Scientist: The target is a histidine phosphatase family protein from Flavonifractor plautii: MEFQLVLVRHGYSLGNEKSLFSGWSDVPLTERGRRELRELRQVIRYPRTGRYFSSDLSRCRETFQELYGPHIVLDGLRPEFREICFGSLENRPGTQEDFMHFFRAWLAGHPILDVETYKAFRRRVLEAVAGLMRDCLAQGSQSATVVTHSGLIKTAVTALNHWGPEQWPQIEAPNGLGYILTLSAENGLRLSSQRPLSTCFQKDAVGAIY

The starting antibody Fv, with heavy (H:) and light (L:) chains each numbered sequentially, is: VH: QVQLQESGPGLVAPSQSLSITCTVSGFSDDYDSINWVRQPPGKGLEWLGMIYSEGITYYNSALKSRLSISKDNSKSQVFLKMNSLHTDDTARYYCARSDYSTMYYWGQGTTLTVSS VL: DIVLTQSPASLSASVGETVTITCRASGNILFFLAWYQQKQGKSPQLLVYYADYLADGVPSRFSGSGSGTQYSLKINSLQPDDFGSYYCQHSGKFQYTFGGGTKLEIK

In silico complex, binder last:
């Protein structure tokens, strides 16, 4: 039995604008973010799915409204689809070099203060995906959309492919875009195929580590 | 504690096939991999391929048509198979385990000589 | 595919000297570069990972540095046990790659 999961990253947020460690901090979209989402809605063919969910954080809920509203409504909020919890670093500004130093240590499995570790986050993401798929299949739906965060999308793609952490920075997750994943429940959680939800317009962006 | 041990036939004729076994203790997370690396006498290290704990494999693109990596979880073994051997395949063959995409743990290696 | 160009290919040095080995990548490898030491007749051993993290048990006279496409291994105050071969290695998406190696010999 196959299940289609569409993961969409929230639009450009205040955290993106101010270069903040924005994990569980509840920061909103900017006006630029809303405008960019409206432009993407005109160009990107977002798949129709049987169920629609969002991370419970504002930037994801607002993104859902811009991309899918007013006609499509959420079936629920899924806190397990939140971004990395940055703990004591939440809402602190960082330079690109600061983010690079952080993610290098994080991907190496080094503990950083009270930050959710790469291993713990990877586990949470896999459990979130498996749980969502089982809930949807039990209700007779073979597809779902989740508006979520860049770290979650990168981790889902990396983990479902059974790749090492070196692949994580190579996963592009531009604001308002993401991946279409085809999953199977046979022999546990298995990825059958993946496709970026992008046009080539977004592929030319220089990949920052985050 | 992670330990790796290679075993193989030692001497093989050209055009034959090779099978080398890596016995691995202490296998860990699903994103860890077992890698095969060879070293011809007096030369450098050459990566051959890898297998992740969940079974996905990747190979050195230059050698891909002749290589196969597989595993048997019940025996904690990983296998390297190579077809159509040449004398240039004479080398010491290592298995190594990657954690966090870094090869921390290496076996002692086993020598393969391809000679008639 | 990433190609690693390691230099020099060989190096002679005396105990107590400081040496630097370089590794240049054909494209941005971010920081996914490791350094290995191989003593004659032995398996490779990890020295440095993620460009500049020192593996457990490796003396602090070893250090890695670099980013993007340029990386270095520095050995301060060489000891007799440091002579051997050194390899840089990149962990890529579908392929790991080694540099050509550097043979460090006693002068």

Colleague: All structures and binding outcomes here are computed predictions, not measurements.

Scientist: Does H:Asp30→Glu/L:Tyr49→Phe/L:Asp52→Ser/L:Gly92→Ile leave binding unchanged?

Colleague: No, predicted binding drops sharply, so the starting design remains our reference. The variant cannot be placed reliably, but L:Phe49 lacks the hydroxyl for a hydrogen bond to target His110, and L:Ser52 in CDR-L2 cannot keep the salt bridge to target Arg104. Either loss may matter.

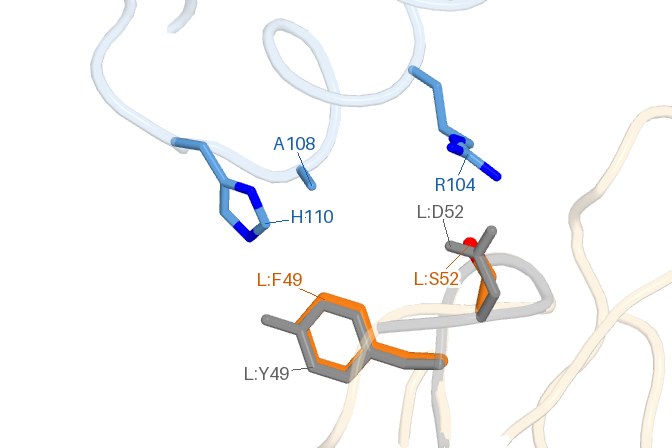
L:Tyr49→Phe/L:Asp52→Ser overlaid on the reference pose near target Arg104 and His110, with old side chains gray, new ones orange and target residues blue. Dashes in these pictures mark polar contacts in a single prediction; the text follows the consensus of the predictions, so the two can differ.

Scientist: What happens to binding with H:Tyr31→Ser/L:Phe31→Asn/L:Phe32→Tyr/L:Lys93→Ser?

Colleague: It is predicted to fall a long way, and no clear binding mode emerges. In the reference's CDR-L1, L:Phe31 lies against target Met100 and Arg104, and L:Phe32 against target Pro165, Glu166 and Pro169. More polar side chains may suit that packing poorly.

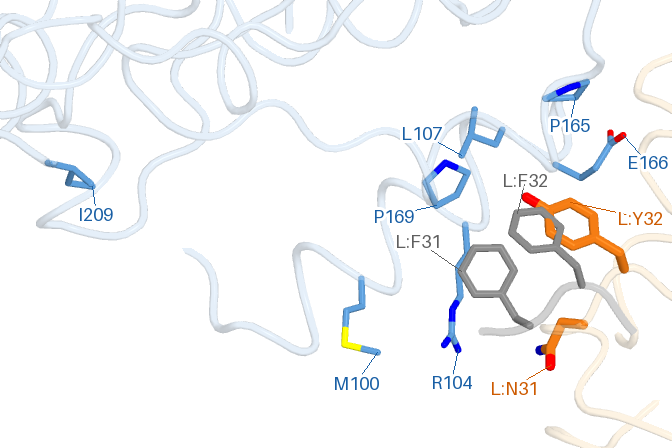
L:Phe31→Asn/L:Phe32→Tyr beside target Met100, Arg104, Pro165 and Pro169.

Scientist: Is H:Asp29→Leu/H:Glu54→Gly/H:Thr102→Val/L:Phe94→Asn worth synthesizing, judging by its predicted binding?

Colleague: No, it is expected to bind far worse. Its pose is uncertain, but leucine cannot reproduce the H:Asp29 salt bridge to target Lys119, and glycine removes the CDR-H2 side chain resting on target His162. Both are plausible costs.

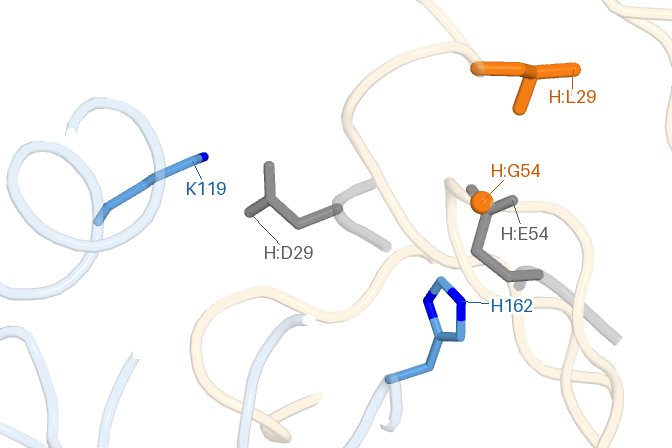
H:Asp29→Leu/H:Glu54→Gly with target Lys119 and His162.

Scientist: Does H:Asp30→Tyr/H:Tyr100→Phe/L:Phe32→Leu/L:Ser91→Leu leave binding unchanged?

Colleague: No, computed binding is much weaker. In CDR-H3, H:Phe100 keeps target Ala108 and Gly109 but loses Tyr118 and Pro165. L:Leu32 gives up target Pro165 and Pro169 while reaching Gln170. Thinner packing around these prolines may outweigh the contacts gained elsewhere.

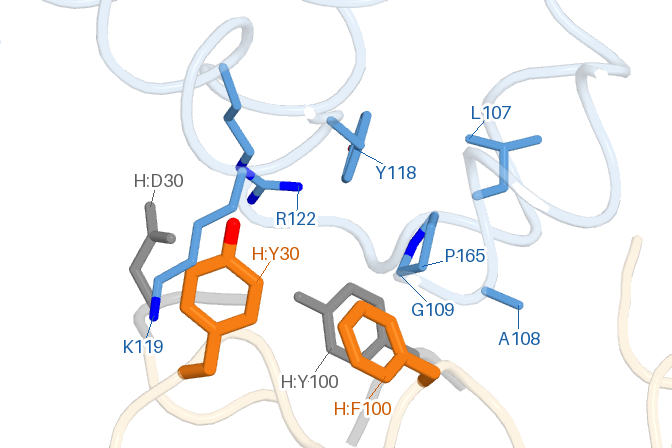
H:Asp30→Tyr/H:Tyr100→Phe with target Ala108, Tyr118, Arg122 and Pro165.

Scientist: What happens to binding in the H:Tyr31→Gln/H:Ser101→Arg variant?

Colleague: It is expected to drop steeply, with no dependable pose. The small H:Ser101 sits against target Pro165 and hydrogen-bonds to Glu166. Arginine may be too bulky there despite its complementary charge, though losing the H:Tyr31 ring from target Arg122 could also contribute.

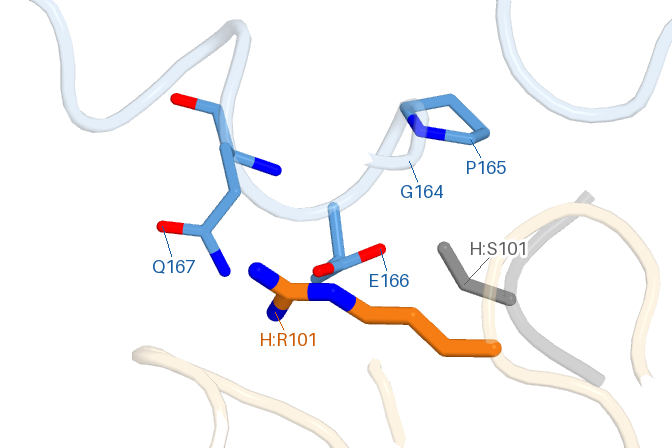
H:Ser101→Arg overlaid on the reference pose near target Pro165 and Glu166.

Scientist: Is H:Tyr31→Ser/L:Phe32→Ile worth making, given its computed binding?

Colleague: No, it is predicted to bind much worse, and its placement is unresolved. It removes the rings that meet target Arg122 and the Pro165/Pro169 patch. Smaller side chains may cover them poorly, but neither replacement is tested alone.

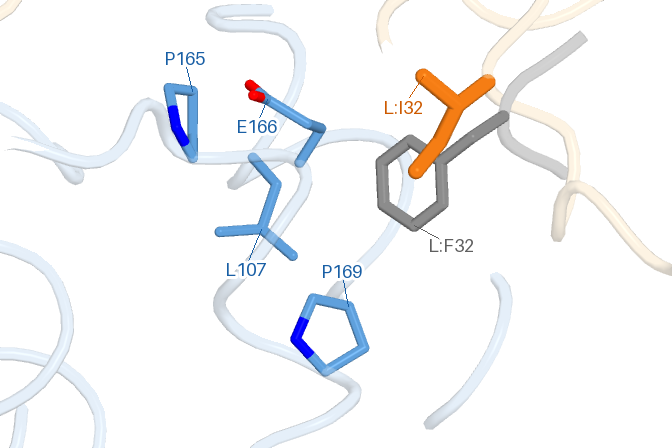
L:Phe32→Ile beside target Pro165, Glu166 and Pro169.

Scientist: Does H:Tyr52→Gln/H:Tyr100→Ser/L:Tyr50→Ile/L:Lys93→Tyr leave binding as it is?

Colleague: No, expected binding falls greatly, and the new contacts cannot be trusted. In the reference, H:Tyr52 meets target His162 and Trp163, while H:Tyr100 and L:Tyr50 converge on target Ala108. Removing these rings together probably strips away too much packing surface.

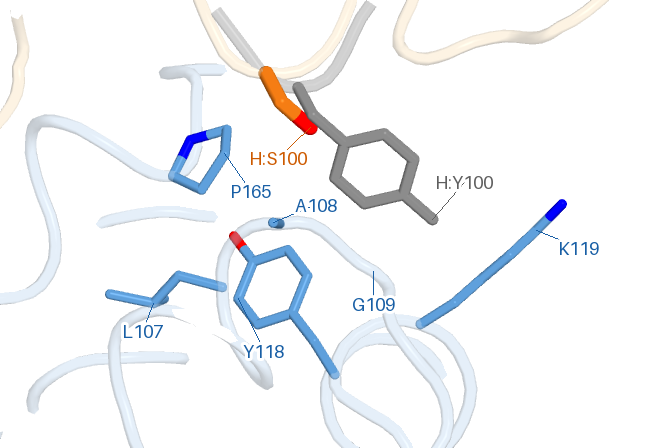
H:Tyr100→Ser overlaid on the reference pose near target Ala108, Tyr118 and Pro165.

Scientist: What happens to binding with H:Ile56→Val/H:Tyr58→Leu?

Colleague: It is predicted to go up, making this the new reference. In CDR-H2, H:Val56 still meets target His162, while H:Leu58 grazes target Gln167 where tyrosine grazed Trp163. Elsewhere some packing is lost, but H:Tyr52 gains a hydrogen bond to target Glu166, and H:Ser101 gains one to that residue's backbone. The smaller side chains may let the loops settle around the glutamate.

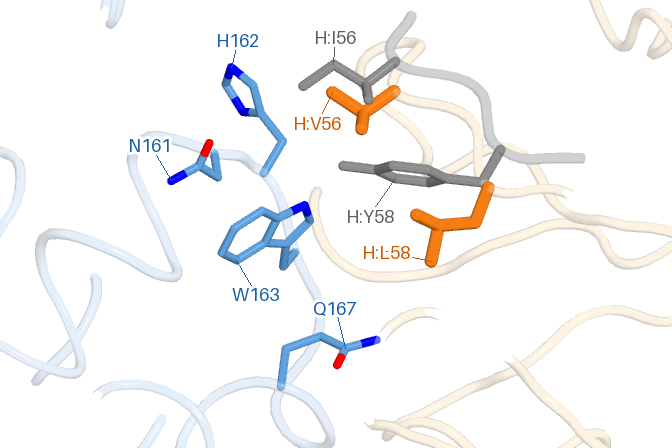
H:Ile56→Val/H:Tyr58→Leu beside target His162, Trp163 and Gln167.

Scientist: Is H:Tyr52→Thr/L:Tyr49→Trp/L:Tyr53→Lys/L:Tyr96→Gly worth synthesizing?

Colleague: No, it is expected to bind far worse than the new reference, and it finds no convincing pose. H:Tyr52 and L:Tyr96 both hydrogen-bond to target Glu166, which their short replacements are unlikely to reach. L:Tyr53 lies against target Arg104, where lysine could be repelled.

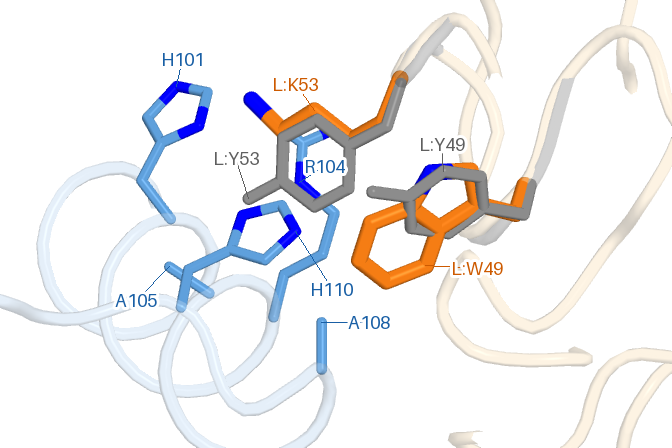
L:Tyr49→Trp/L:Tyr53→Lys overlaid on the reference pose near target Arg104, Ala105 and His110.

Scientist: Does H:Leu58→Thr/L:Tyr50→Leu leave binding unchanged?

Colleague: No, predicted binding is far weaker, and the geometry is uncertain. H:Leu58 only brushes the target, whereas L:Tyr50 covers target Arg104, Leu107 and Ala108 and hydrogen-bonds to the Leu107 backbone. Branched leucine may fit this helix poorly, although the heavy-chain replacement could share the blame.

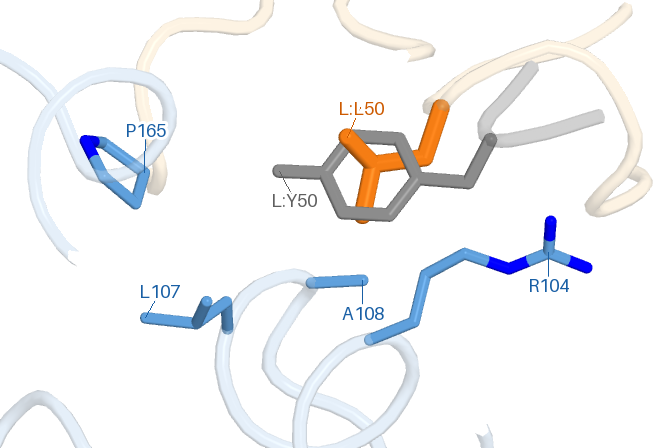
L:Tyr50→Leu beside target Arg104, Leu107 and Ala108.

Scientist: What happens to binding in the L:Leu30→Ile/L:Phe94→Ile variant?

Colleague: Computed binding declines sharply, and there is no reliable model of the complex. In the current reference, L:Leu30 touches target Pro169, and L:Phe94 in CDR-L3 spreads over target Trp163, Gln167 and Gln170. Isoleucine may be a poor substitute for that flat ring.

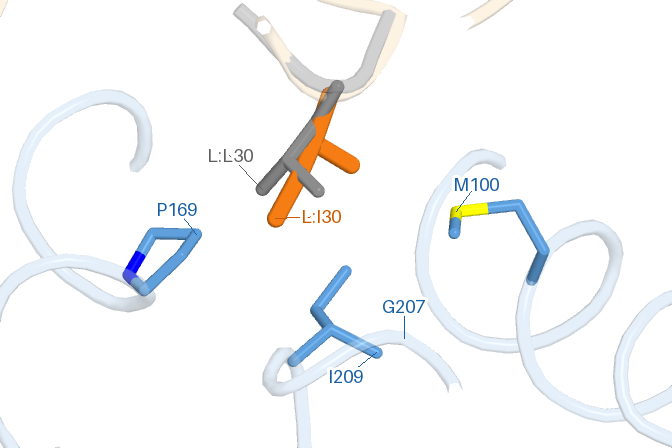
L:Leu30→Ile overlaid on the reference pose near target Met100 and Pro169.

Scientist: Is H:Tyr52→Thr/H:Glu54→His/H:Val56→Thr/L:Tyr96→Arg worth making if I go by predicted affinity?

Colleague: No, it is expected to bind much worse. L:Arg96 trades tyrosine's hydrogen bond and packing at target Glu166 for a salt bridge, and H:His54 gains a hydrogen bond to target His162. However, H:Thr52 loses target Trp163 and Glu166, and H:Thr56 only skims His162. The new polar contacts apparently cannot make up for those losses.

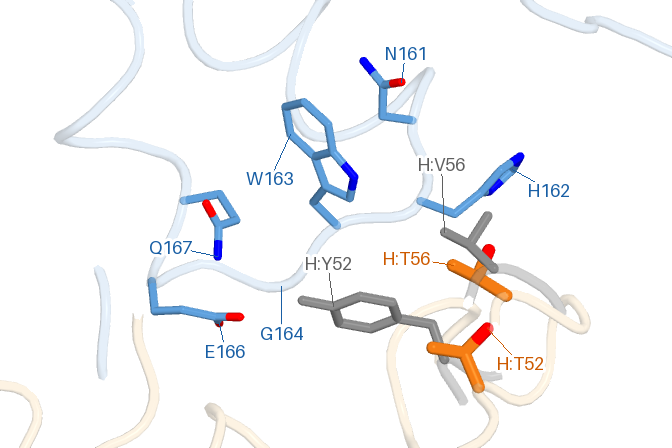
H:Tyr52→Thr/H:Val56→Thr beside target His162, Trp163 and Glu166.

Scientist: Does H:Asp29→Leu/H:Thr102→Val/L:Phe94→Asn/L:Tyr96→Trp leave binding unchanged?

Colleague: No, modelled binding falls steeply, with no settled pose. L:Asn94 lacks the ring that covers target Trp163, L:Trp96 lacks tyrosine's hydroxyl for target Glu166, and H:Leu29 has no charge to pair with target Lys119. Any of these might contribute.

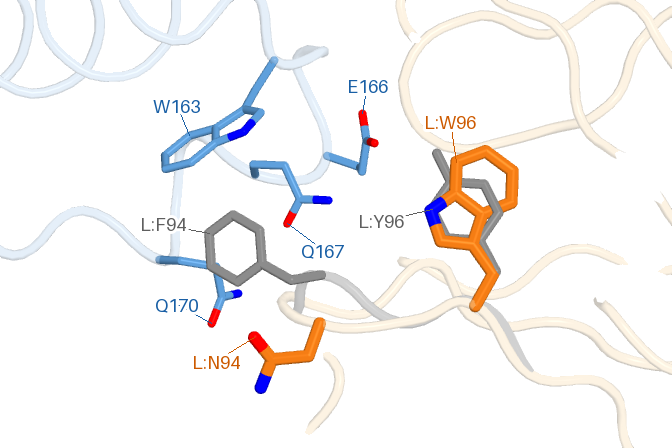
L:Phe94→Asn/L:Tyr96→Trp overlaid on the reference pose near target Trp163, Glu166 and Gln167.

Scientist: What happens to binding with H:Val56→Pro/H:Asp99→Ala/H:Thr102→Ile/L:Tyr50→Met?

Colleague: It is predicted to go up, and this variant becomes the reference. L:Met50 loses the hydrogen bond to the target Leu107 backbone but still covers Arg104, Leu107 and Ala108, and L:Phe31 now reaches target Phe103. Flexible, unbranched methionine may fit this helix better than leucine or isoleucine. H:Pro56 keeps the contact with target His162, while H:99 and H:102 make no lasting target contact before or after. The contacts do not reveal which replacement drives the gain.

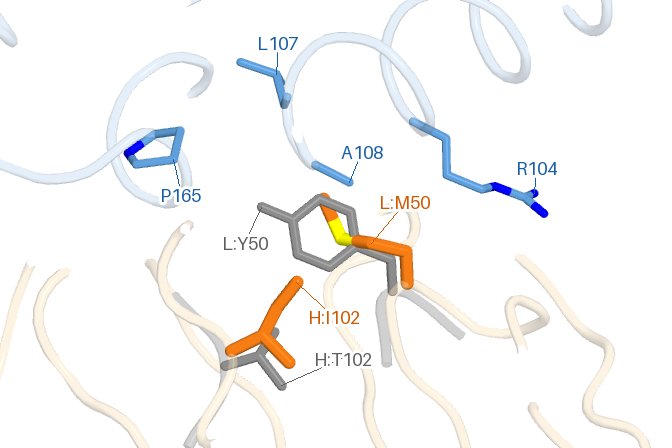
H:Thr102→Ile/L:Tyr50→Met with target Arg104, Leu107, Ala108 and Pro165.

Scientist: Is H:Met50→Phe/H:Tyr100→Thr worth synthesizing?

Colleague: No, it is predicted to bind worse. H:50 only grazes target Glu166 with either side chain. H:Thr100 keeps target Pro165 but loses Ala108 and Gly109, suggesting that threonine is too short to bridge the segments that tyrosine spans.

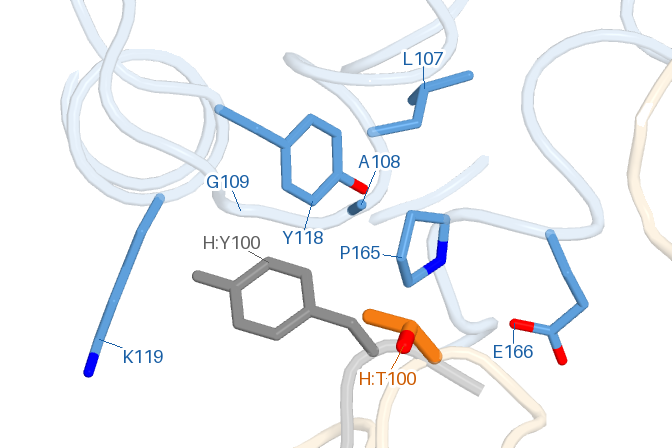
H:Tyr100→Thr beside target Ala108, Gly109 and Pro165.

Scientist: Which design is best overall?

Colleague: The one carrying H:Ile56→Pro/H:Tyr58→Leu/H:Asp99→Ala/H:Thr102→Ile/L:Tyr50→Met. It is predicted to bind far better than the start, with a confidently modelled interface: VH: QVQLQESGPGLVAPSQSLSITCTVSGFSDDYDSINWVRQPPGKGLEWLGMIYSEGPTLYNSALKSRLSISKDNSKSQVFLKMNSLHTDDTARYYCARSAYSIMYYWGQGTTLTVSS VL: DIVLTQSPASLSASVGETVTITCRASGNILFFLAWYQQKQGKSPQLLVYMADYLADGVPSRFSGSGSGTQYSLKINSLQPDDFGSYYCQHSGKFQYTFGGGTKLEIK

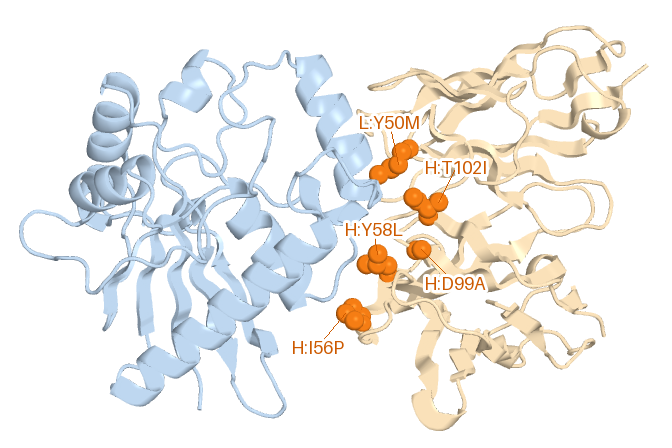
The final complex, with the target pale blue, the binder pale orange and side chains that differ from the start as orange spheres.

Scientist: What does this target want from a binder?

Colleague: The predictions favor covering two neighboring stretches, though every variant combines replacements, so individual preferences are inferred.

Along target Met100 to His110, they favor aromatic rings at L:31, L:49 and L:53, an aspartate at L:52 facing Arg104, and methionine or tyrosine at L:50. H:Tyr100 links this stretch to target Pro165.

Along target His162 to Gln170, they favor H:Tyr52 and L:Tyr96 hydrogen-bonding to Glu166, with a small serine at H:101 alongside. L:Leu30 and L:Phe32 cover target Pro169, and L:Phe94 covers target Trp163. Compact, nonpolar valine or proline suits H:56, together with leucine at H:58.

They disfavor exchanging the contacting rings for short polar or branched side chains, and variants that bring arginine toward target Glu166 fare poorly despite the opposite charges. The predicted gains come with changes mostly at lightly contacting or noncontacting positions, while most of the aromatic packing stays in place.